# A helical minibinder against the DNA-binding protein HU-beta

The starting design is a 75-residue minibinder that lays its first and fourth helices against the DNA-binding protein HU-beta of *Alistipes dispar*.

Target sequence: MNKRELVKAVAAESGFTGVEAARAANAMLRVIAQSLQRGERVSVPGFGAFSVRDRKGRTGHNPATGKAIRIEAKRVVKFKPGKALQFDAAPSGASKSVRKGVRR

Starting design: SDGRFATRMMQVLFYMVTGRSRRAERELERIIREVRSPRKRRLAEIALEAVREGSRKGFRRFLEAFEEFLDELSQ

Predicted starting complex, target first:
């Protein structure tokens, strides 16, 4: 699903026009982005939460060459999925629907 | 703060789009009681009017006002 398909689904669920649905979706994405740019956590009920973590600069190494490299400090967006994003494993012909990580 | 208010208004928008009018109304009433800025109160009042009318015209008016508010936050 891309953004266009998402907007179409929002219009269908809400009964609003495609234009209204696009404006609503865009406004929501803007709030999330602007809040994260300010370092603020964004919680979307039932969906999940976005947060920002600072990643400190450090010296690492290139795993292919072993040479030291500088890893720059940066801010990293993290997402913690909520209940709506807890899914059973996809059917693959031998499925088990255990979401808590018991795998074969 | 302006970011916290914007997040709460996004949650209201989510409730409106998903047909949760009573939830949207309750949250807006709380926001209107809590905010001190006349500007934030006006936006929340526009949203509350839209929720209570249940009209697409009211919804479009709210979307436009919210977009204007977000434009100003992007300064």
């Amino acid at each position: 699903m891309n953004k266009r398909e998402l907007v179409k689904a929002v219009a269908a669920e809400s009964g609003f026009t495609g234009v209204e649905a696009a404006r609503a979706a865009n406004a929501m994405l803007r709030v999330i982005a602007q809040s994260l740019q300010r370092g603020e956590r964004v919680s979307v009920p039932g969906f999940g939460a976005f947060s920002v973590r600072d990643r400190k600069g450090r010296t690492g190494h290139n795993p292919a060459t072993g040479k030291a490299i500088r890893i720059e400090a940066k801010r990293v967006v993290k997402f913690k999925p909520g209940k709506a994003l807890q899914f059973d494993a996809a059917p693959s012909g031998a499925s088990k629907s255990v979401r808590k990580g018991v795998r074969r | 703060s302006d970011g916290r208010f914007a997040t709460r208004m996004m949650q209201v928008l989510f409730y409106m789009v998903t047909g949760r009018s009573r939830r949207a109304e309750r949250e807006l009433e709380r926001i209107i009681r809590e905010v001190r800025s006349p500007r934030k109160r006006r936006l929340a009042e526009i949203a509350l009017e839209a929720v209570r009318e249940g009209s697409r015209k009211g919804f479009r008016r709210f979307l436009e006002a919210f977009e204007e508010f977000l434009d100003e936050l992007s300064q």

From binder helix 1, Met10 and Leu13 cover a nonpolar patch formed by the target's Ala24, Met28, Val31 and Val44. From helix 4, Phe59, Leu63, Phe66 and Leu70 follow the target surface from Phe16 to Val31, flanked by salt bridges to its Glu20, Arg23 and Arg30.

All structures and binding changes described here come from computation, with no experimental confirmation. Each mutant is made from the running best, initially the starting design.

## 1. E64M and L70Q

The mutant carrying E64M and L70Q is predicted to bind more weakly. Binder position 64 only grazes target Arg23 with either side chain. At position 70, glutamine adds a hydrogen bond to the backbone of target Ala27 but gives up leucine's packing against Val31, probably a poor trade on a nonpolar surface.

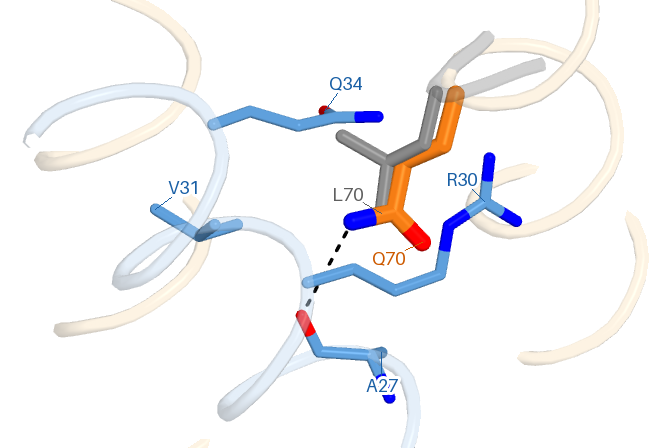
L70Q, with the old side chain in gray, the new one in orange, and target Ala27, Arg30, Val31 and Gln34 in blue. Here and below, any dashes link polar atoms that lie close in one sampled model; the description keeps to bonds found in a majority of the models.

## 2. Q11W and V17W

Together, Q11W and V17W are strongly disfavored by the calculation. Both tryptophans find partners, with binder Trp17 reaching target Val10, Phe16, Met28 and nearby alanines. However, position 11 loses its hydrogen bond to the backbone of target Ser43, and binder Leu70 loses its backbone hydrogen bond to target Arg30. The bulky rings may disturb how the binder sits.

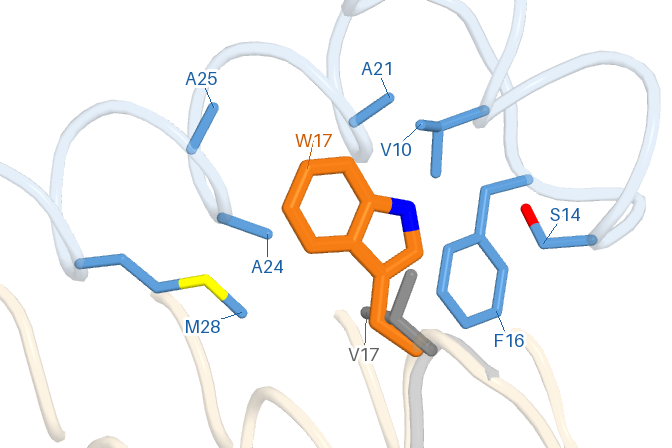
V17W among target Val10, Ser14, Phe16, Ala21, Ala24, Ala25 and Met28.

## 3. L63Y and S74D

Combining L63Y with S74D is predicted to be very harmful. Beforehand, binder Leu63 rests on target Glu20, Arg23 and Ala24, while binder Ser74 hardly reaches target Gln34. The mutant cannot be placed reliably on the target, so there are no new contacts to explain the loss.

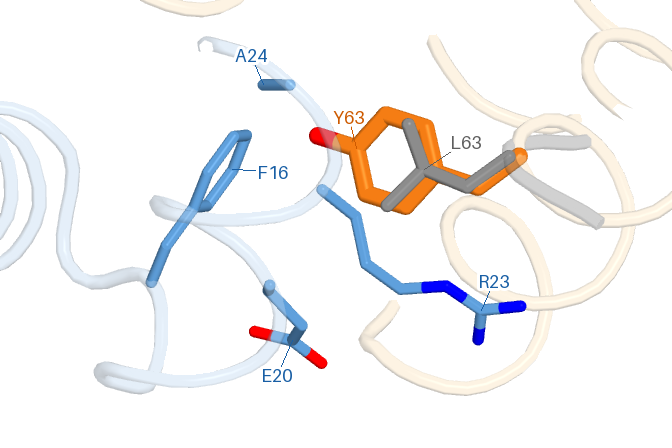
L63Y beside target Phe16, Glu20, Arg23 and Ala24.

## 4. T7A and D71W

The substitutions T7A and D71W are predicted to be deleterious as a pair. Position 7 makes marginal contact either way, but binder Asp71 forms a salt bridge with target Arg30, and tryptophan offers no lasting contact in its place. Hydrogen bonds from binder Gln11 and Leu70 also disappear. The lost charge pair plausibly contributes.

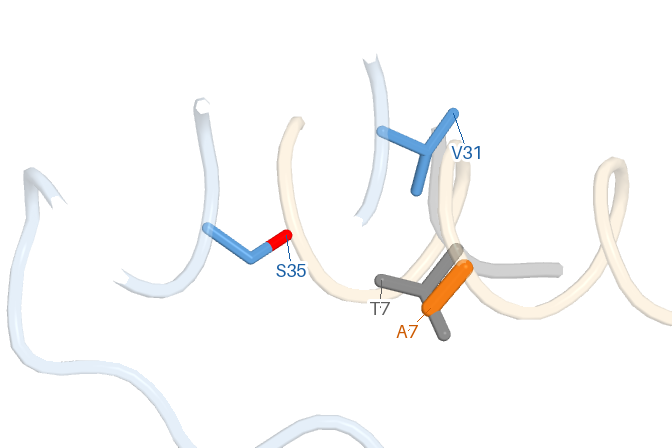
T7A near target Val31 and Ser35.

## 5. F66L and L70A

With F66L and L70A, the design is predicted to bind much more weakly. Binder Phe66 and Leu70 both cover target Ala27 and Val31, and smaller side chains may leave this patch underfilled. The mutant yields no dependable model of the complex in which to check that idea.

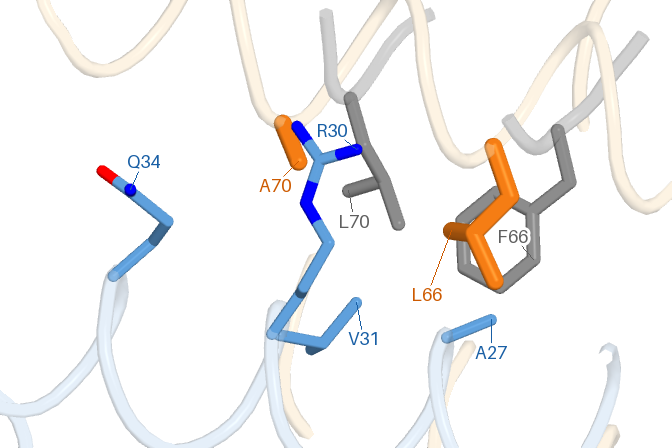
L70A and F66L opposite target Ala27, Arg30, Val31 and Gln34.

## 6. R56Y

On its own, R56Y is disfavored by the calculation. Tyrosine retains arginine's contact with target Phe16 and adds a hydrogen bond to the backbone of Gly15 in the same loop. The salt bridge to target Glu20 is gone, however, and binder Leu63 no longer packs against target Arg23. The new loop contact apparently does not compensate.

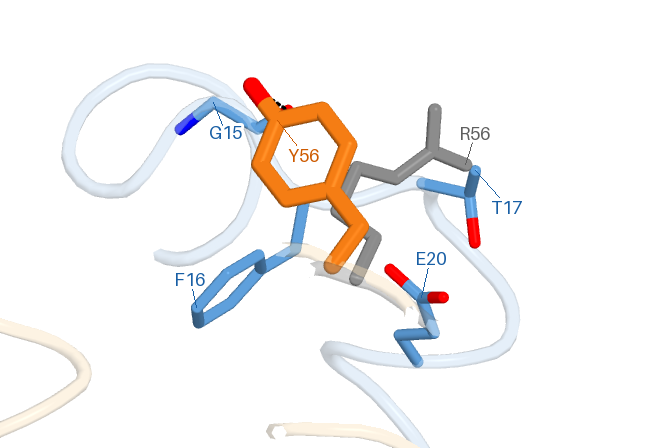
R56Y with target Gly15, Phe16, Thr17 and Glu20.

## 7. F59N, R60E and E67R

The triple substitution F59N, R60E and E67R is predicted to be highly deleterious. It removes a ring that lies against target Phe16 and reverses the charges paired with target Glu20 and Arg23. Lost packing and repulsion are both likely causes, although the mutant's position on the target is uncertain.

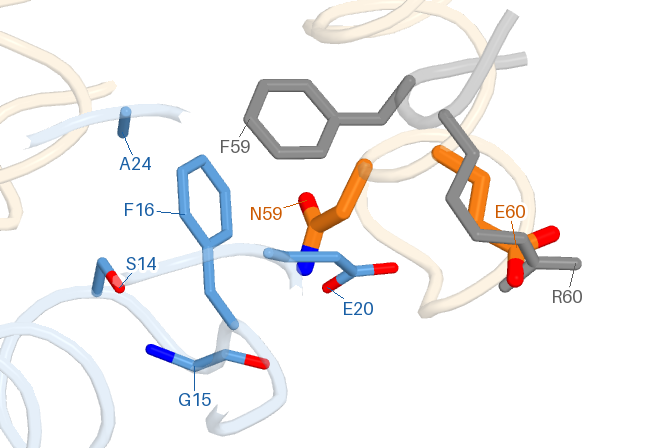
F59N and R60E near target Ser14, Gly15, Phe16, Glu20 and Ala24.

## 8. R56H and L63F

The mutant carrying R56H and L63F is predicted to bind more tightly and becomes the running best. Binder His56 holds target Glu20 by a hydrogen bond in place of a salt bridge. Binder Phe63 meets target Glu20, Arg23 and Ala24, as leucine does, but with a broader face.

Elsewhere, binder Met16 and Val17 gain packing against target Phe16, while binder Arg60 loses its salt bridge to target Glu20. Fuller nonpolar contact may outweigh the lost charge pairs, though neither substitution can be credited separately.

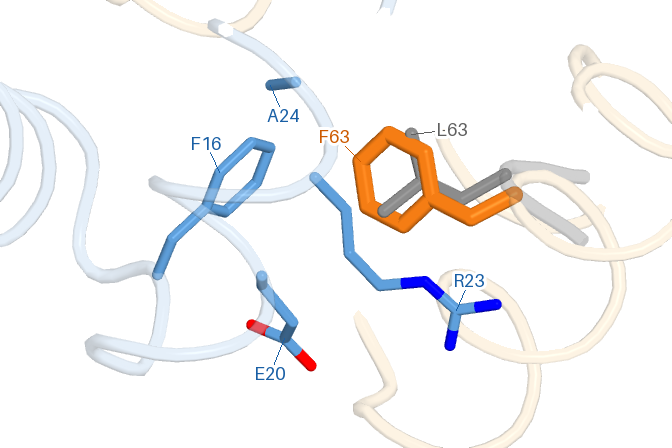
L63F beside target Phe16, Glu20, Arg23 and Ala24.

## 9. Q11L

Q11L is predicted to be neutral and is not carried forward. In the running best, binder Gln11 simply leans on target Pro45. Leucine keeps that contact and adds target Val44, and binder Val17 reaches target Met28. These extra contacts bring no evident benefit.

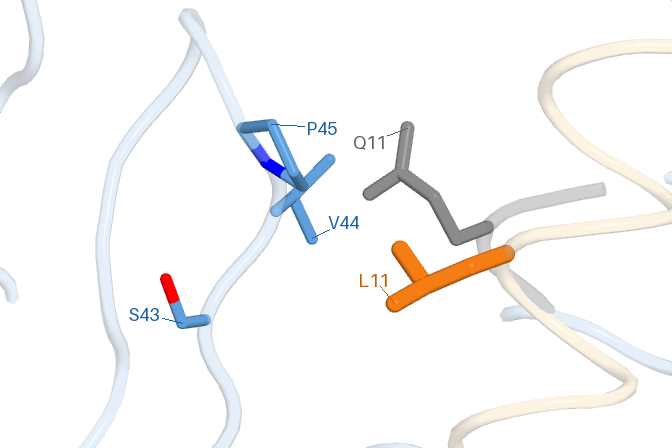
Q11L alongside target Ser43, Val44 and Pro45.

## 10. M10Y and S74L

Introducing M10Y with S74L is predicted to weaken binding greatly. Binder Ser74 is peripheral, whereas Met10 nestles among the target's Met28, Val31 and Ile32. A rigid ring tipped with a hydroxyl may fit poorly there, but no trustworthy bound arrangement emerges to show it.

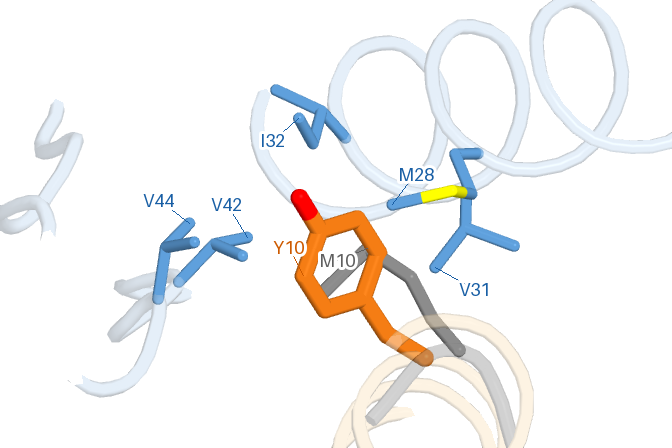
M10Y amid target Met28, Val31, Ile32, Val42 and Val44.

## 11. M10L

M10L is predicted to be beneficial and joins R56H and L63F in the running best. Leucine preserves methionine's contacts with target Met28, Val31 and Ile32 and extends to Val44. Nearby, binder Leu13 gains target Ala27, and binder Phe14 gains target Met28 and Phe47, although binder Ala6, Val17 and Phe59 lose some packing. The compact, branched side chain seems to seat helix 1 better between the target's helix and strands.

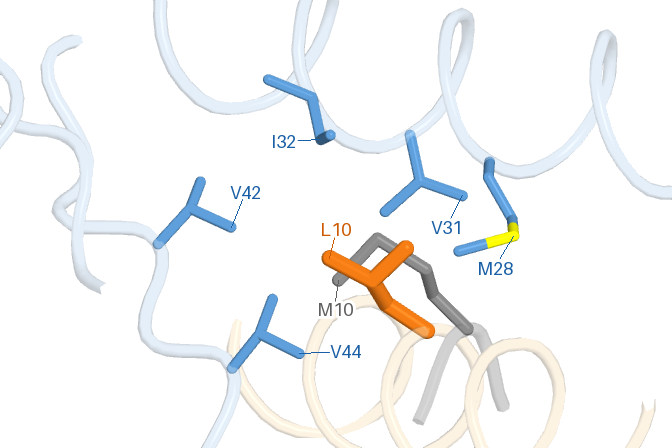
M10L amid target Met28, Val31, Ile32, Val42 and Val44.

## 12. F63Y and L70Q

The pair F63Y and L70Q is heavily disfavored by the calculation. It adds polar groups where binder Phe63 covers target Phe16 and Ala24 and where binder Leu70 covers target Ala27 and Val31. The mutant's contacts cannot be assigned, but the outcome echoes mutants 1 and 3 and suggests that these sites prefer purely nonpolar side chains.

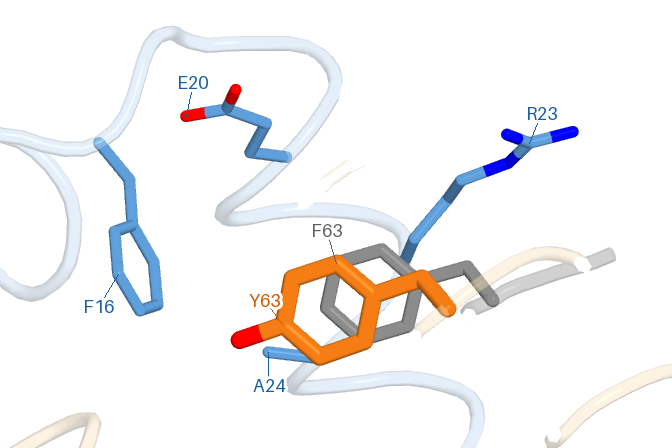
F63Y beside target Phe16, Glu20, Arg23 and Ala24.

## 13. T7Q

Taken alone, T7Q is predicted to be harmless but no help, so the running best stands. Threonine only brushes target Ser43. The longer glutamine hydrogen-bonds to target Glu40 and the Arg41 backbone, and lies against Val42. The cost of ordering and desolvating it may cancel these gains.

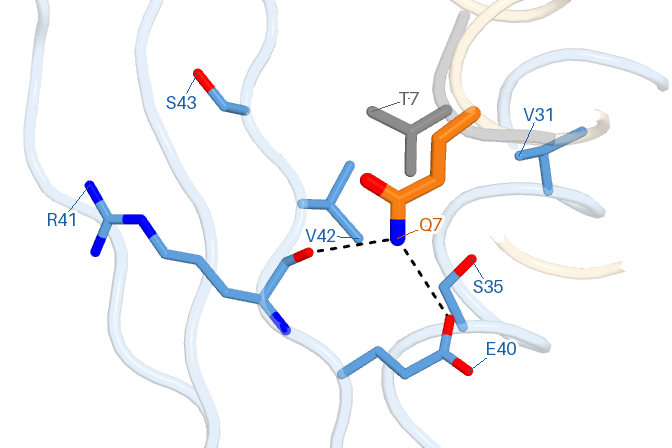
T7Q with target Val31, Ser35 and the stretch from Glu40 to Ser43.

## 14. F63Q, E64S and E67D

Together, F63Q, E64S and E67D are predicted to be harmful. Polar contacts abound: binder Gln63 hydrogen-bonds to the backbone of target Glu20, and binder Arg60 regains its salt bridge to that residue. Target Arg23 gains a hydrogen bond with binder Ser64 and keeps its salt bridge to position 67. Yet glutamine lacks the ring's packing against target Phe16, Glu20 and Ala24, which probably matters more.

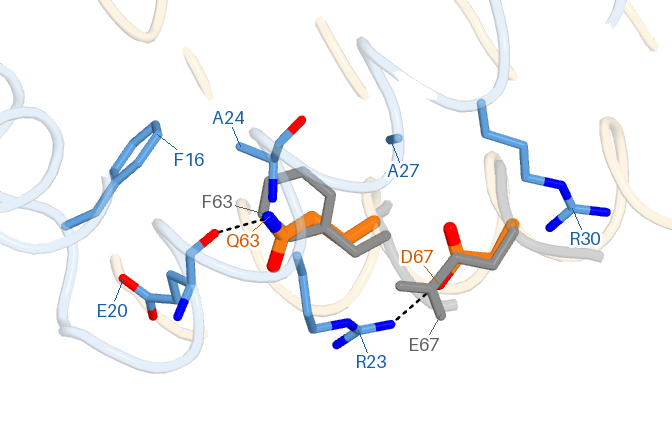
F63Q and E67D facing target Phe16, Glu20, Arg23, Ala24, Ala27 and Arg30.

## 15. Q11S and L70N

With Q11S and L70N, the design is predicted to bind far more weakly. Serine retains position 11's contact with target Pro45. Asparagine, by contrast, merely skims target Val31 and Gln34, forfeiting leucine's packing against Ala27, Arg30 and Val31 and its backbone hydrogen bond to Gln34. Binder position 70 is thus the likelier source of the loss.

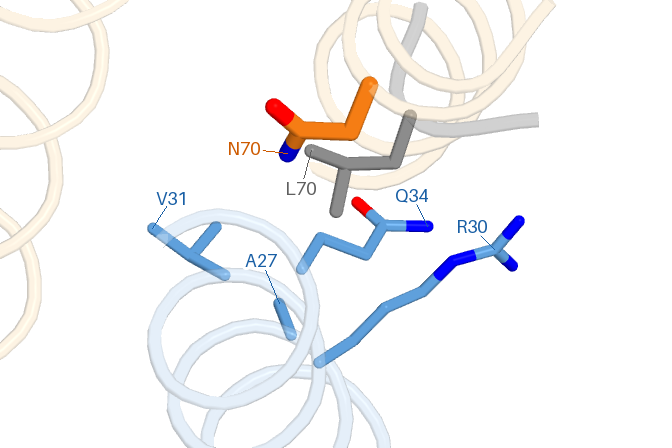
L70N opposite target Ala27, Arg30, Val31 and Gln34.

## 16. T7Q, M16L and E64D

The combination of T7Q, M16L and E64D is favored by the calculation, and all three are kept. Binder Gln7 again reaches beyond threonine to engage target Val42 and the Arg41 backbone. Binder Leu16 preserves methionine's contact with target Phe16, though binder Phe63 loses its own. Binder Asp64 turns a glancing contact with target Arg23 into a salt bridge. Since T7Q alone is predicted to be neutral, the gain presumably depends on at least one of its companions.

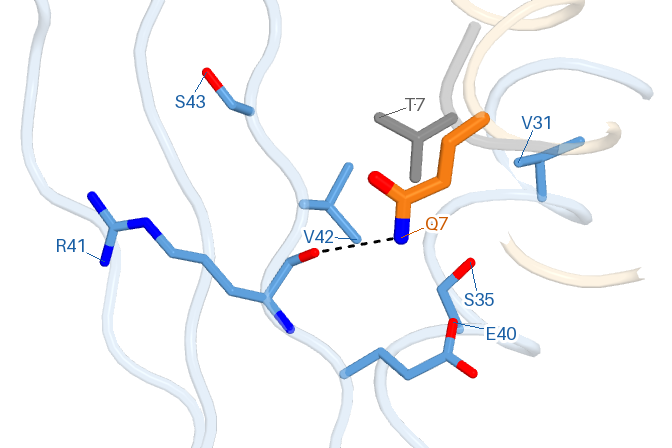
T7Q near target Val31, Ser35, Glu40, Arg41, Val42 and Ser43.

## The resulting design and the target's preferences

Mutant 16 is the best overall. It carries T7Q, M10L, M16L, R56H, L63F and E64D, has a confidently modelled interface, and is predicted to bind much more tightly than the starting design.

Final design: SDGRFAQRMLQVLFYLVTGRSRRAERELERIIREVRSPRKRRLAEIALEAVREGSHKGFRRFFDAFEEFLDELSQ

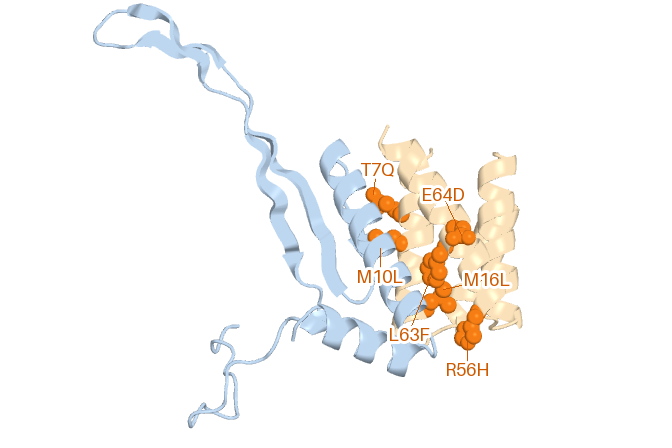
The final complex, with the target in pale blue, the binder in pale orange, and side chains that differ from the start as orange spheres.

The predictions favor a closely fitted nonpolar core. On binder helix 1, leucine at position 10 suits target Met28, Val31 and Ile32, supported by the binder's Leu13, Phe14, Leu16 and Val17. On helix 4, phenylalanines at 59, 63 and 66 and leucine at 70 cover the target from Phe16 to Val31. Every mutant that replaces binder Leu70 is disfavored, although none changes it alone.

Around this core, the predictions favor polar partners for the target's charges: histidine or arginine at binder position 56 for target Glu20, acidic residues at 64 and 67 for target Arg23, and aspartate at 71 for target Arg30. Binder position 7 accepts threonine or glutamine, and position 11 glutamine or leucine.

Judging mostly from combined substitutions, the calculations argue against large aromatics at binder positions 10, 11 and 17, polar groups at 63 and 70, smaller side chains at 66 and 70, and reversed charges at 60 and 67. They do not favor extra hydrogen bonds gained at the expense of core packing.